# Mutation by mutation: a nanobody against a DUF4399 protein

## The starting point

Q: What is the target, and what is the binder?

A: The target is a DUF4399 domain-containing protein from Nitrospinota. The binder is a nanobody, a single antibody domain that reaches its target mainly through three loops, CDR1, CDR2 and CDR3. Residues are counted straight along each chain as shown, not by an antibody numbering scheme.

Target sequence: MEPKVTITEPANKAKIFSPVKVCMEVGGITVEPAKKGVNPGKGHHHILFSSLPVDLSQPIGKAEIHMGGGSACQTFELDPSRHVIIALFADGKHIPIKPIVTDRVMITVK

Starting binder sequence: EVQLVESGGGVVQPGGSLRLSCVASRIPISLFTMAWYRQTPGNQRDWLATITVFDYISYADSVKGRFTVSRDNAKNTVYLQMNSLRPEDTALYYCRDSNHGYWGQGTLVTVSS

Modelled complex:
């Protein structure tokens, strides 16, 4: 199975109120805490409200959301607006897995 | 660890203008969705405006056409330009980092004749 991440919640183009629960599922890879180190086919979720990093060889910036405990969901108090939500899967050193494992949705928070 | 500091509040006559600033420390605002809120005594904070990392802008109906939000990423600052101010705009004004939920301390705006 090819490595895959999917944002299962919220739905793309959803028009919803805050708080917004963001959940991801994976296929062909396994979620584990960052403290387990770099292990083939394993890593943890990151959530970006910006764009994908320009340089994928570097760790995801510390200002981005790192779900380093291995959780699959996180809730956000997002202000009213359009928001782009990007899931990006990375190893225990926070370096994106290659080929890139990502998904995105766009939502409107009322 | 992230700190937001509002400034630019003051006393102004009805019909006047003020520009509020919100300076962020430690994290570049180019990565954040930022918002402005205000609060009067005894009330919840009211949302006013949001500016996303992609410069999508939304305003509350009560301030559309009078208030303008903008950002200057080089100065790590978000602005709220407030025009045609009214006595009911008197409030403590806050900026907020939408992504992480951080709030500033607030800056007071008083509109009175």
């Amino acid at each position: 199975m090819e490595p895959k991440v999917t944002i299962t919640e919220p739905a793309n183009k959803a028009k919803i109120f805050s708080p917004v629960k963001v959940c991801m599922e994976v296929g062909g890879i396994t979620v584990e805490p960052a403290k387990k180190g770099v292990n083939p086919g394993k890593g943890h979720h990151h959530i970006l409200f910006s764009s994908l990093p320009v340089d994928l060889s570097q760790p995801i910036g510390k200002a981005e959301i790192h779900m380093g405990g291995g959780s699959a969901c996180q809730t956000f108090e997002l202000d009213p607006s359009r928001h782009v939500i990007i899931a990006l899967f990375a190893d225990g050193k926070h370096i994106p897995i290659k080929p890139i494992v990502t998904d995105r949705v766009m939502i409107t928070v009322k | 660890e992230v700190q937001l500091v509002e400034s630019g509040g003051g006393v102004v006559q009805p019909g006047g203008s003020l520009r509020l600033s919100c300076v962020a420390s430690r994290i570049p605002i180019s990565l954040f969705t930022m918002a402005w809120y205000r609060q009067t005594p005894g009330n919840q904070r009211d949302w006013l405006a949001t500016i996303t990392v992609f410069d999508y802008i939304s305003y509350a109906d009560s301030v559309k056409g009078r208030f303008t939000v903008s950002r200057d990423n080089a100065k790590n600052t978000v602005y709220l330009q407030m025009n045609s101010l009214r006595p009911e705009d008197t409030a403590l004004y806050y900026c907020r980092d939408s992504n992480h939920g951080y709030w500033g301390q607030g800056t007071l705006v008083t509109v009175s004749s």

Q: How does the starting design sit?

A: In the model, CDR3 lies along the target's E77 and D79, where the binder's R96 and S98 make polar contacts, while N99 meets F49 and H100 hydrogen-bonds to the backbone of A63. CDR1 covers A63, H83 and D79. CDR2 spans S50 and the stretch from P80 to V84. Two framework residues, Y37 and W47, add contacts to D79 and P80.

Q: Has any of this been measured?

A: No. Structures and binding effects alike are computational predictions. Each mutant below is compared with the reference, meaning the best design so far.

## 1. Position 56, in CDR2

Q: The binder's Y56 lies against the target's R82. Is Y to W at position 56 likely to make the binder stickier toward the target?

A: Yes, likely stickier, by a plain margin, and this mutant becomes the reference. In the model W56 keeps R82 and also reaches V84 and M106. A likely reason is that a larger, less polar aromatic ring suits these nonpolar neighbors.

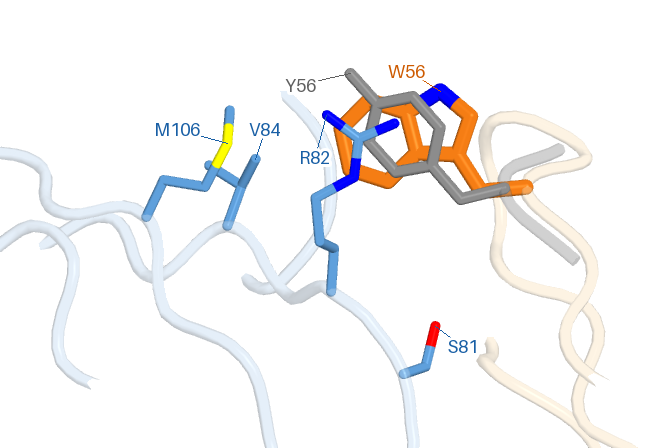
Y to W at position 56, with the old side chain gray, the new one orange and the target's S81, R82, V84 and M106 blue. Throughout, dashed lines are the polar contacts of just the one model drawn; a bond that most other predictions lack is treated as absent in the text.

## 2. Position 96, in CDR3

Q: The binder's R96 forms a salt bridge with the target's D79 and hydrogen-bonds to the backbone of E77. Can you tell me, please, whether binding gets worse or better with R to A at position 96?

A: Worse, most likely, and by a lot; the reference stays. The mutant cannot be placed on the target with any confidence, so there are no new contacts to describe. Alanine has neither charge nor a polar group to offer D79, which probably accounts for the predicted loss.

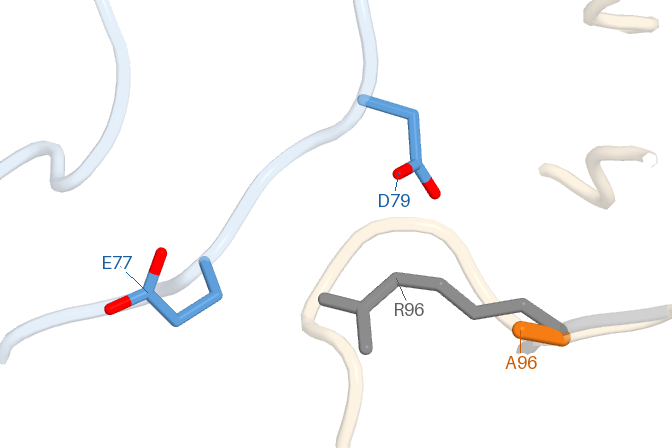
R to A at position 96, laid onto the earlier design's pose, with the target's E77 and D79.

## 3. Positions 33 and 99, in CDR1 and CDR3

Q: The binder's T33 rests on the target's H83, and its N99 rests on F49. Does the binder bind the target better with T to I at position 33 and N to V at position 99 together?

A: Yes, better, according to the prediction, and the double mutant is the new reference. I33 now touches F49 as well as H83, and V99 touches I65 as well as F49. Two nonpolar side chains probably suit this greasy patch better than two polar ones, though the pair cannot say how much each contributes.

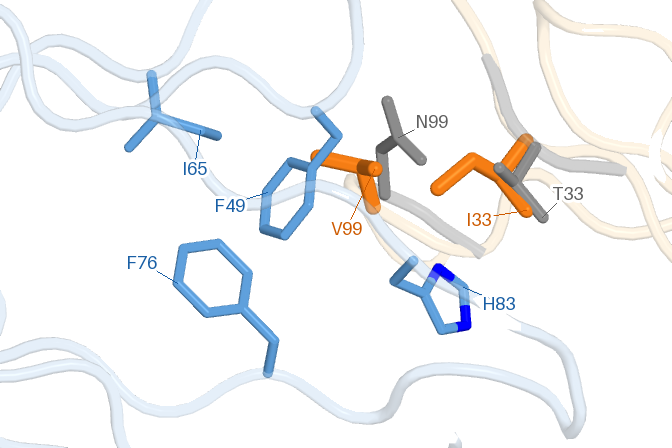
T to I at position 33 and N to V at position 99, with the target's F49, I65, F76 and H83.

## 4. Position 96, with histidine

Q: R96 still holds D79 by a salt bridge and the backbone of E77 by a hydrogen bond. I'm deciding whether to order the R to H mutant at position 96. Does it bind the target better or worse than the reference?

A: Worse; binding is predicted to drop sharply, and the reference is kept. The model offers no trustworthy placement for this mutant. Histidine is shorter than arginine and mostly uncharged at neutral pH, so it is probably a poor partner for D79.

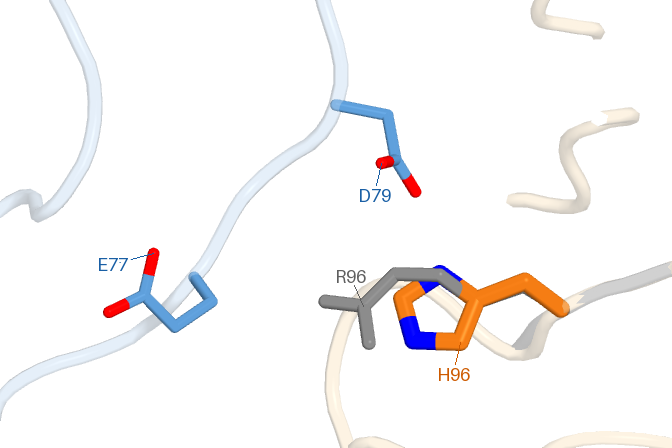
R to H at position 96, laid onto the earlier design's pose, with the target's E77 and D79.

## 5. Positions 27 and 96, in CDR1 and CDR3

Q: The binder's I27 sits against the target's A63, and R96 makes its usual contacts with E77 and D79. For the mutant with I to M at position 27 and R to W at position 96, what is the direction of any change in binding?

A: Downward: binding is expected to deteriorate badly, and the reference does not change. No reliable pose emerges. Tryptophan cannot supply arginine's positive charge, a plausible cause given the earlier mutants at position 96, but the part played by I to M is not isolated.

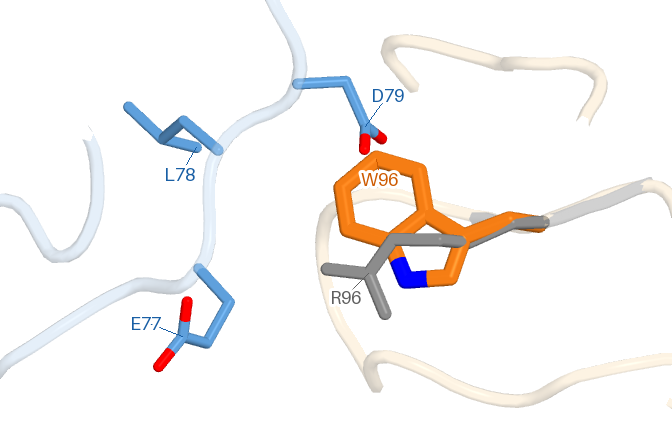
R to W at position 96, laid onto the earlier design's pose, with the target's E77, L78 and D79.

## 6. Positions 98 and 99, in CDR3

Q: The binder's S98 hydrogen-bonds to both the side chain and the backbone of the target's D79, and V99 lies on F49 and I65. Is it correct to say that S to V at position 98 with V to N at position 99 outperforms the reference?

A: Incorrect; the double mutant is predicted to underperform by a wide margin, so the reference stands. Its position on the target is too uncertain to read contacts from. Valine cannot make serine's side-chain hydrogen bonds, and asparagine is more polar than its nonpolar neighbors; either change could be responsible.

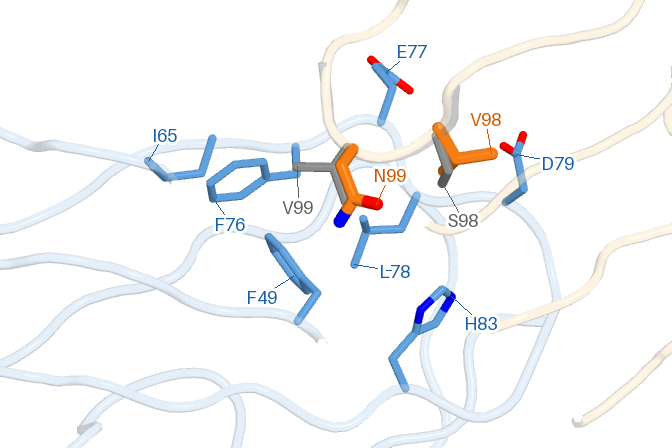
S to V at position 98 and V to N at position 99, laid onto the earlier design's pose, with nearby target residues including F49, I65 and D79.

## 7. Position 56, with phenylalanine

Q: In the reference, W56 covers the target's R82, V84 and M106. Is W to F at position 56 likely to make the binder stickier?

A: No, likely unchanged, and W56 is retained. F56 still meets R82 and M106 but no longer V84, while the binder's S58 picks up a contact with S81. Phenylalanine is also aromatic and nonpolar, which may be enough here.

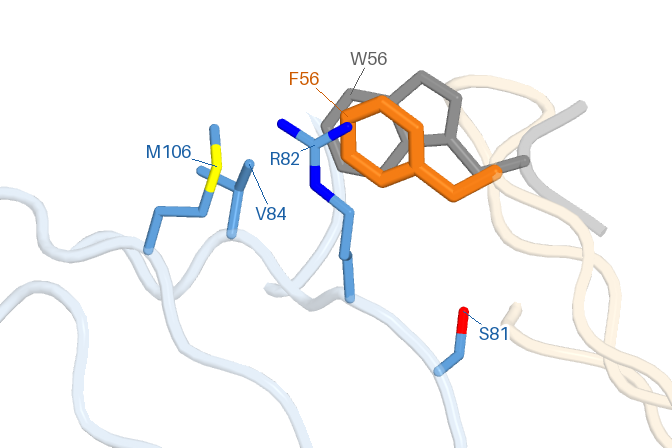
W to F at position 56, with the target's S81, R82, V84 and M106.

## 8. Positions 50 and 53, in CDR2

Q: The binder's T50 touches the target's D79 and S81 and hydrogen-bonds to the backbone of P80, while V53 rests on S50. Can you tell me whether binding gets worse or better with T to W at position 50 and V to L at position 53?

A: Much worse, most likely; the reference carries on unchanged. The computed complex is no longer well defined. Tryptophan is far bulkier than threonine and may not fit so close to the target, but the two mutations came together and the blame cannot be divided.

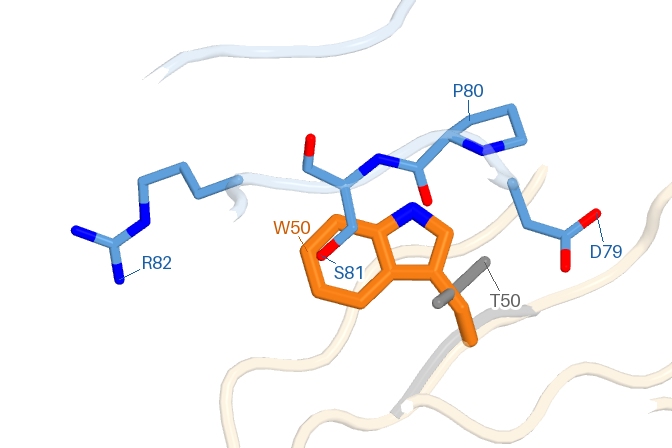
T to W at position 50, laid onto the earlier design's pose, with the target's D79, P80, S81 and R82.

## 9. Position 98, with isoleucine

Q: S98 gives the target's D79 two kinds of hydrogen bond, to its side chain and to its backbone. Does the binder bind the target better with S to I at position 98?

A: No, far worse, by the prediction, and S98 remains in the reference. The model does not settle on a believable arrangement. Isoleucine is bulky and has no polar group in its side chain, so both hydrogen bonds to D79 would be lost.

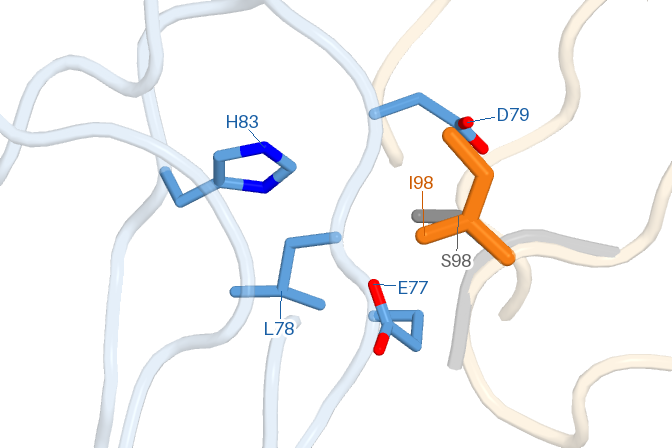
S to I at position 98, laid onto the earlier design's pose, with the target's E77, L78, D79 and H83.

## 10. Positions 53 and 58, in CDR2

Q: The binder's V53 sits on the target's S50, and S58 only grazes P80 and S81. I'm deciding whether to order the mutant with V to L at position 53 and S to G at position 58. Is it better or worse than the reference?

A: Worse; predicted binding falls steeply, and the reference is not replaced. The mutant has no dependable pose. The modest contacts at these two positions do not explain so large an effect, and nothing here separates one mutation from the other.

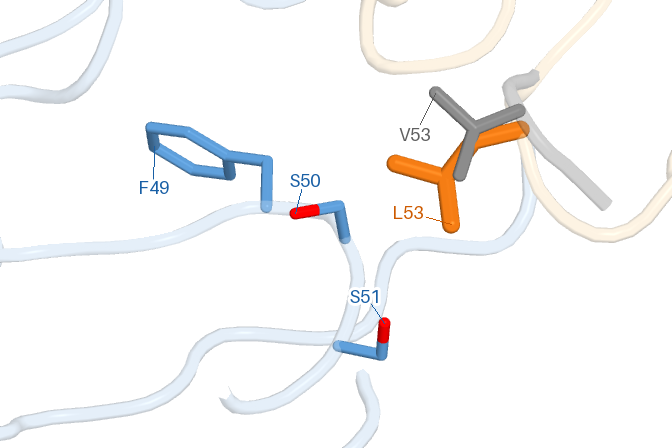
V to L at position 53, laid onto the earlier design's pose, with the target's F49, S50 and S51.

## 11. Position 96, with glutamine

Q: Glutamine is polar like arginine but uncharged. With R96 bonded to D79 and to the backbone of E77, what is the direction of any change for R to Q at position 96?

A: Strongly downward: binding is expected to deteriorate, and R96 stays. Again the modelled mutant finds no secure seat. Glutamine can form hydrogen bonds but not a salt bridge, which suggests that polarity alone does not replace the positive charge facing D79.

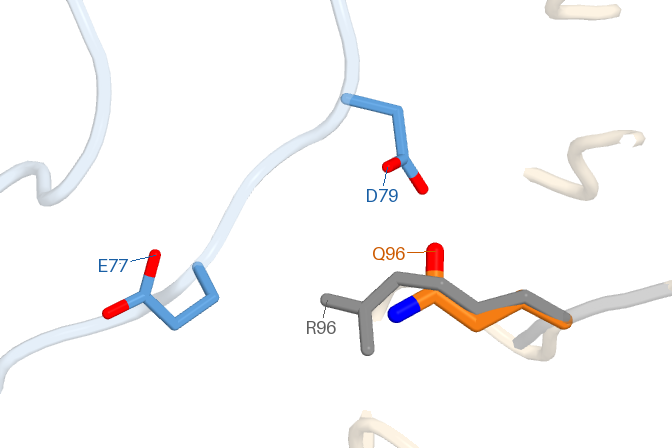
R to Q at position 96, laid onto the earlier design's pose, with the target's E77 and D79.

## 12. Position 56, with aspartate

Q: W56 covers the target's R82, V84 and M106. Aspartate would put a negative charge near the positive R82. Is it correct to say that W to D at position 56 outperforms the reference?

A: Incorrect; it is predicted to underperform, so W56 is kept. D56 has only a faint contact with R82 and none with V84 or M106. The small, charged side chain probably gives up more nonpolar contact than its charge can repay.

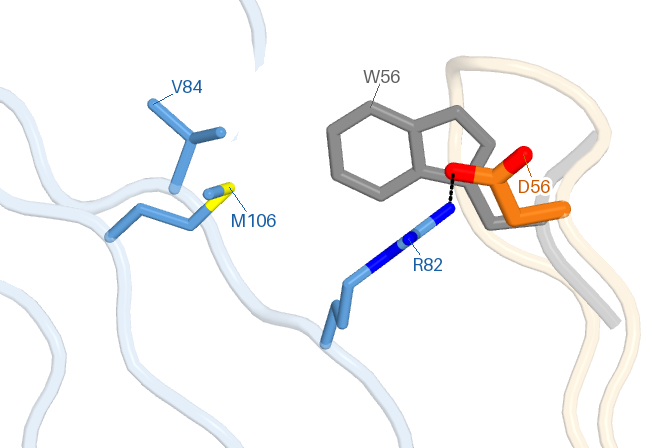
W to D at position 56, with the target's R82, V84 and M106.

## 13. Position 100, in CDR3

Q: The binder's H100 hydrogen-bonds to the backbone of the target's A63. Is H to F at position 100 likely to make the binder stickier?

A: No, likely less sticky, and H100 stays in the reference. F100 lies on A63 and I65 instead. Elsewhere, I27 lets go of A63, and S98 shifts some of its contact from D79 to L78. Phenylalanine cannot make histidine's side-chain hydrogen bond, and the added nonpolar contact apparently does not compensate.

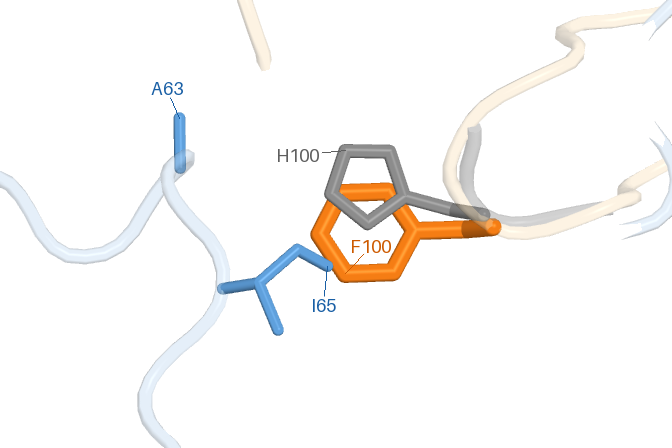
H to F at position 100, with the target's A63 and I65.

## 14. Position 58, in CDR2

Q: S58 has only a light touch on the target's P80 and S81. Can you tell me whether binding gets worse or better with S to I at position 58?

A: Worse, most likely, and severely so; the reference holds. The mutant cannot be docked in a convincing way. Such slight contacts do not explain the size of the drop, though isoleucine's extra bulk may be hard to fit there.

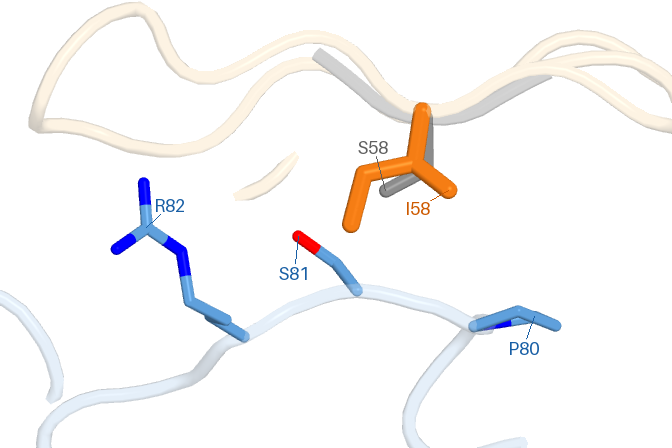
S to I at position 58, laid onto the earlier design's pose, with the target's P80, S81 and R82.

## 15. Position 27, in CDR1

Q: The binder's I27 rests on the target's A63. Does the binder bind the target better with I to W at position 27?

A: Yes, better, in the prediction, and this mutant becomes the reference. W27 still rests on A63, while W56 loses its contact with M106. The listed contacts therefore do not explain the gain; tryptophan's larger nonpolar surface is one possible reason.

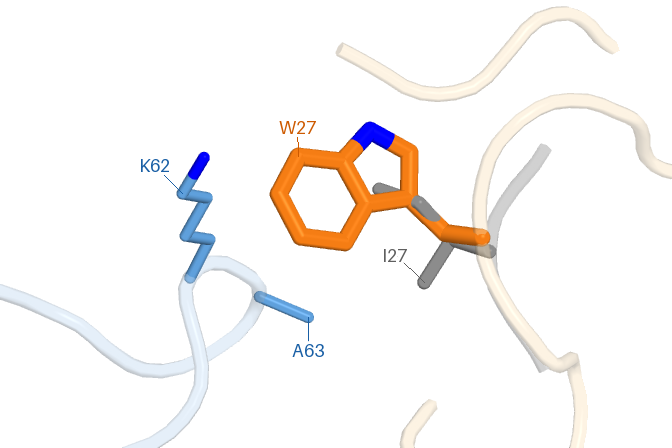
I to W at position 27, with the target's K62 and A63.

## 16. Position 98, with histidine

Q: S98 still hydrogen-bonds to the side chain and backbone of D79. I'm deciding whether to order the S to H mutant at position 98. Is it better or worse than the reference?

A: Worse; binding is predicted to drop heavily, and S98 is kept. No credible pose comes out of the modelling. Histidine can hydrogen-bond, so its much larger size is the likelier problem.

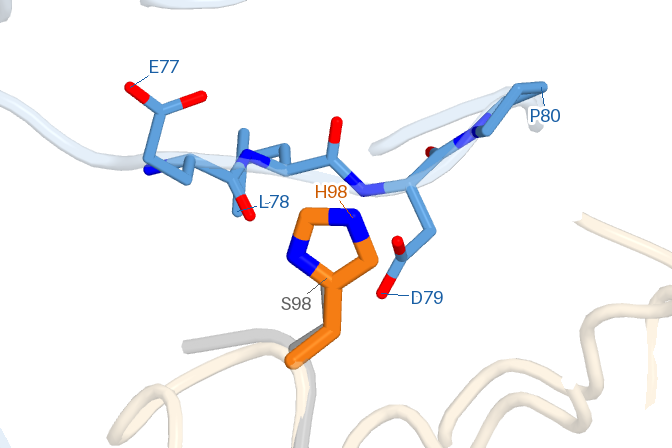
S to H at position 98, laid onto the earlier design's pose, with the target's E77, L78, D79 and P80.

## 17. Position 98, with lysine

Q: Lysine would bring a positive charge to the spot where S98 hydrogen-bonds to the acidic D79. For S to K at position 98, what is the direction of any change in binding?

A: Sharply downward, by the prediction, so the reference stays. K98 does form a salt bridge with D79, but serine's hydrogen bonds are gone. A35 and Y37 also lose their packing against D79, and T50 loses its hydrogen bond to the backbone of P80. The long side chain probably disturbs its neighbors more than its charge helps.

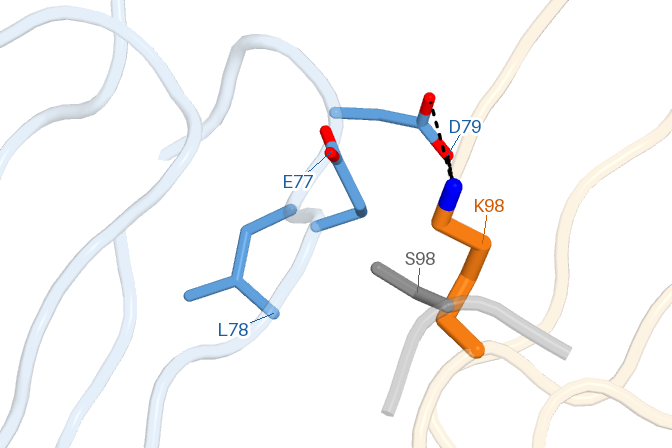
S to K at position 98, with the target's E77, L78 and D79.

## 18. Positions 54 and 96, in CDR2 and CDR3

Q: The binder's F54 lies on the target's S50 and V84, and R96 holds D79 and the backbone of E77. Is it correct to say that F to L at position 54 with R to K at position 96 outperforms the reference?

A: Incorrect; it is predicted to underperform, though less drastically than the other mutants at position 96. K96 keeps a salt bridge with D79 but loses the hydrogen bond to E77. L54 makes only weak contact with S50 and V84, while W56 regains M106. Keeping the positive charge may limit the damage, but the two mutations are not separated. The reference remains.

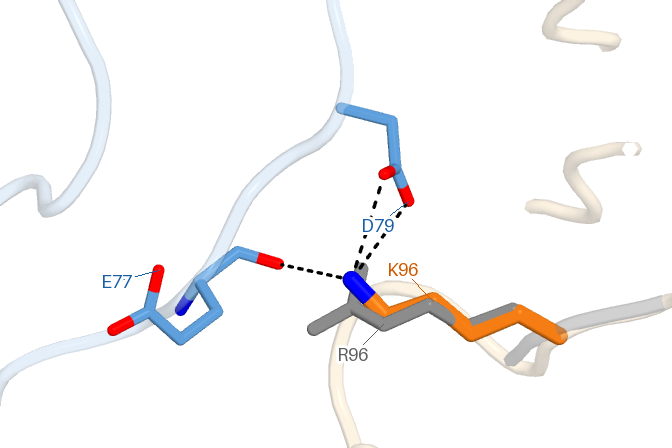
R to K at position 96, with the target's E77 and D79.

## 19. Position 33, with leucine

Q: I33 touches the target's F49 and H83. Is I to L at position 33 likely to make the binder stickier?

A: No, likely less sticky, and I33 is kept. L33 still meets F49 but loses H83. Leucine is about as nonpolar as isoleucine, so the difference probably lies in its shape.

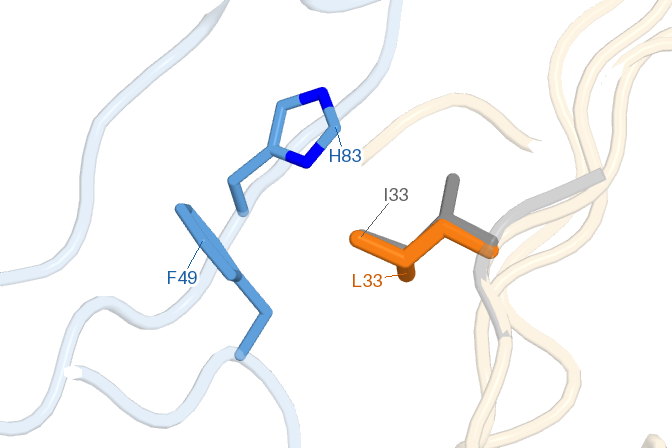
I to L at position 33, with the target's F49 and H83.

## Where the reference ends up

Q: Which design is the overall best?

A: The mutant with I to W at position 27, which also carries T to I at 33, Y to W at 56 and N to V at 99. It is predicted to bind far better than the starting design, and its modelled interface is confident.

Final binder sequence: EVQLVESGGGVVQPGGSLRLSCVASRWPISLFIMAWYRQTPGNQRDWLATITVFDWISYADSVKGRFTVSRDNAKNTVYLQMNSLRPEDTALYYCRDSVHGYWGQGTLVTVSS

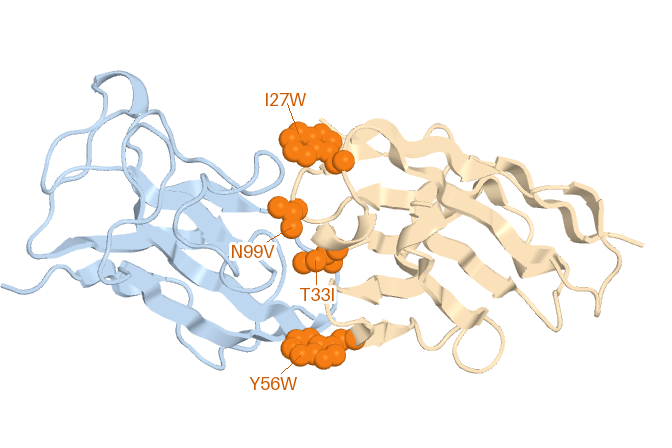
The whole final complex, with the target pale blue, the binder pale orange and the side chains that differ from the start shown as orange spheres.

## What this target wants from a binder

Q: Which positions carry the interface, and what should they hold?

A: The predictions favor a polar center with nonpolar surroundings. At the center is the target's D79. Position 96 favors arginine: alanine, histidine and glutamine each fail alone, tryptophan fails alongside another mutation, and lysine, also tested in a pair, is worse but less severely. Position 98 favors small, polar serine; isoleucine, histidine and lysine are all far worse, as is valine in a pair. A salt bridge from position 98 does not rescue binding.

Around that center, position 56 favors a large aromatic: tryptophan and phenylalanine are about equal, tyrosine is weaker, and aspartate is worse than tryptophan. Position 33 favors isoleucine over leucine. Valine at 99 arrived with isoleucine at 33, so its own share is unknown. Tryptophan at 27 is favored over isoleucine, for reasons the contacts leave open. Histidine at 100 is favored over phenylalanine, probably for its hydrogen bond to A63.

Q: What is best avoided?

A: The predictions warn against removing the positive charge at 96, enlarging the side chain at 98, or placing isoleucine at 58. Changes at 50 and 53 also call for caution, though they were tried only in combinations. A residue with few visible contacts, such as S58, can still be costly to change.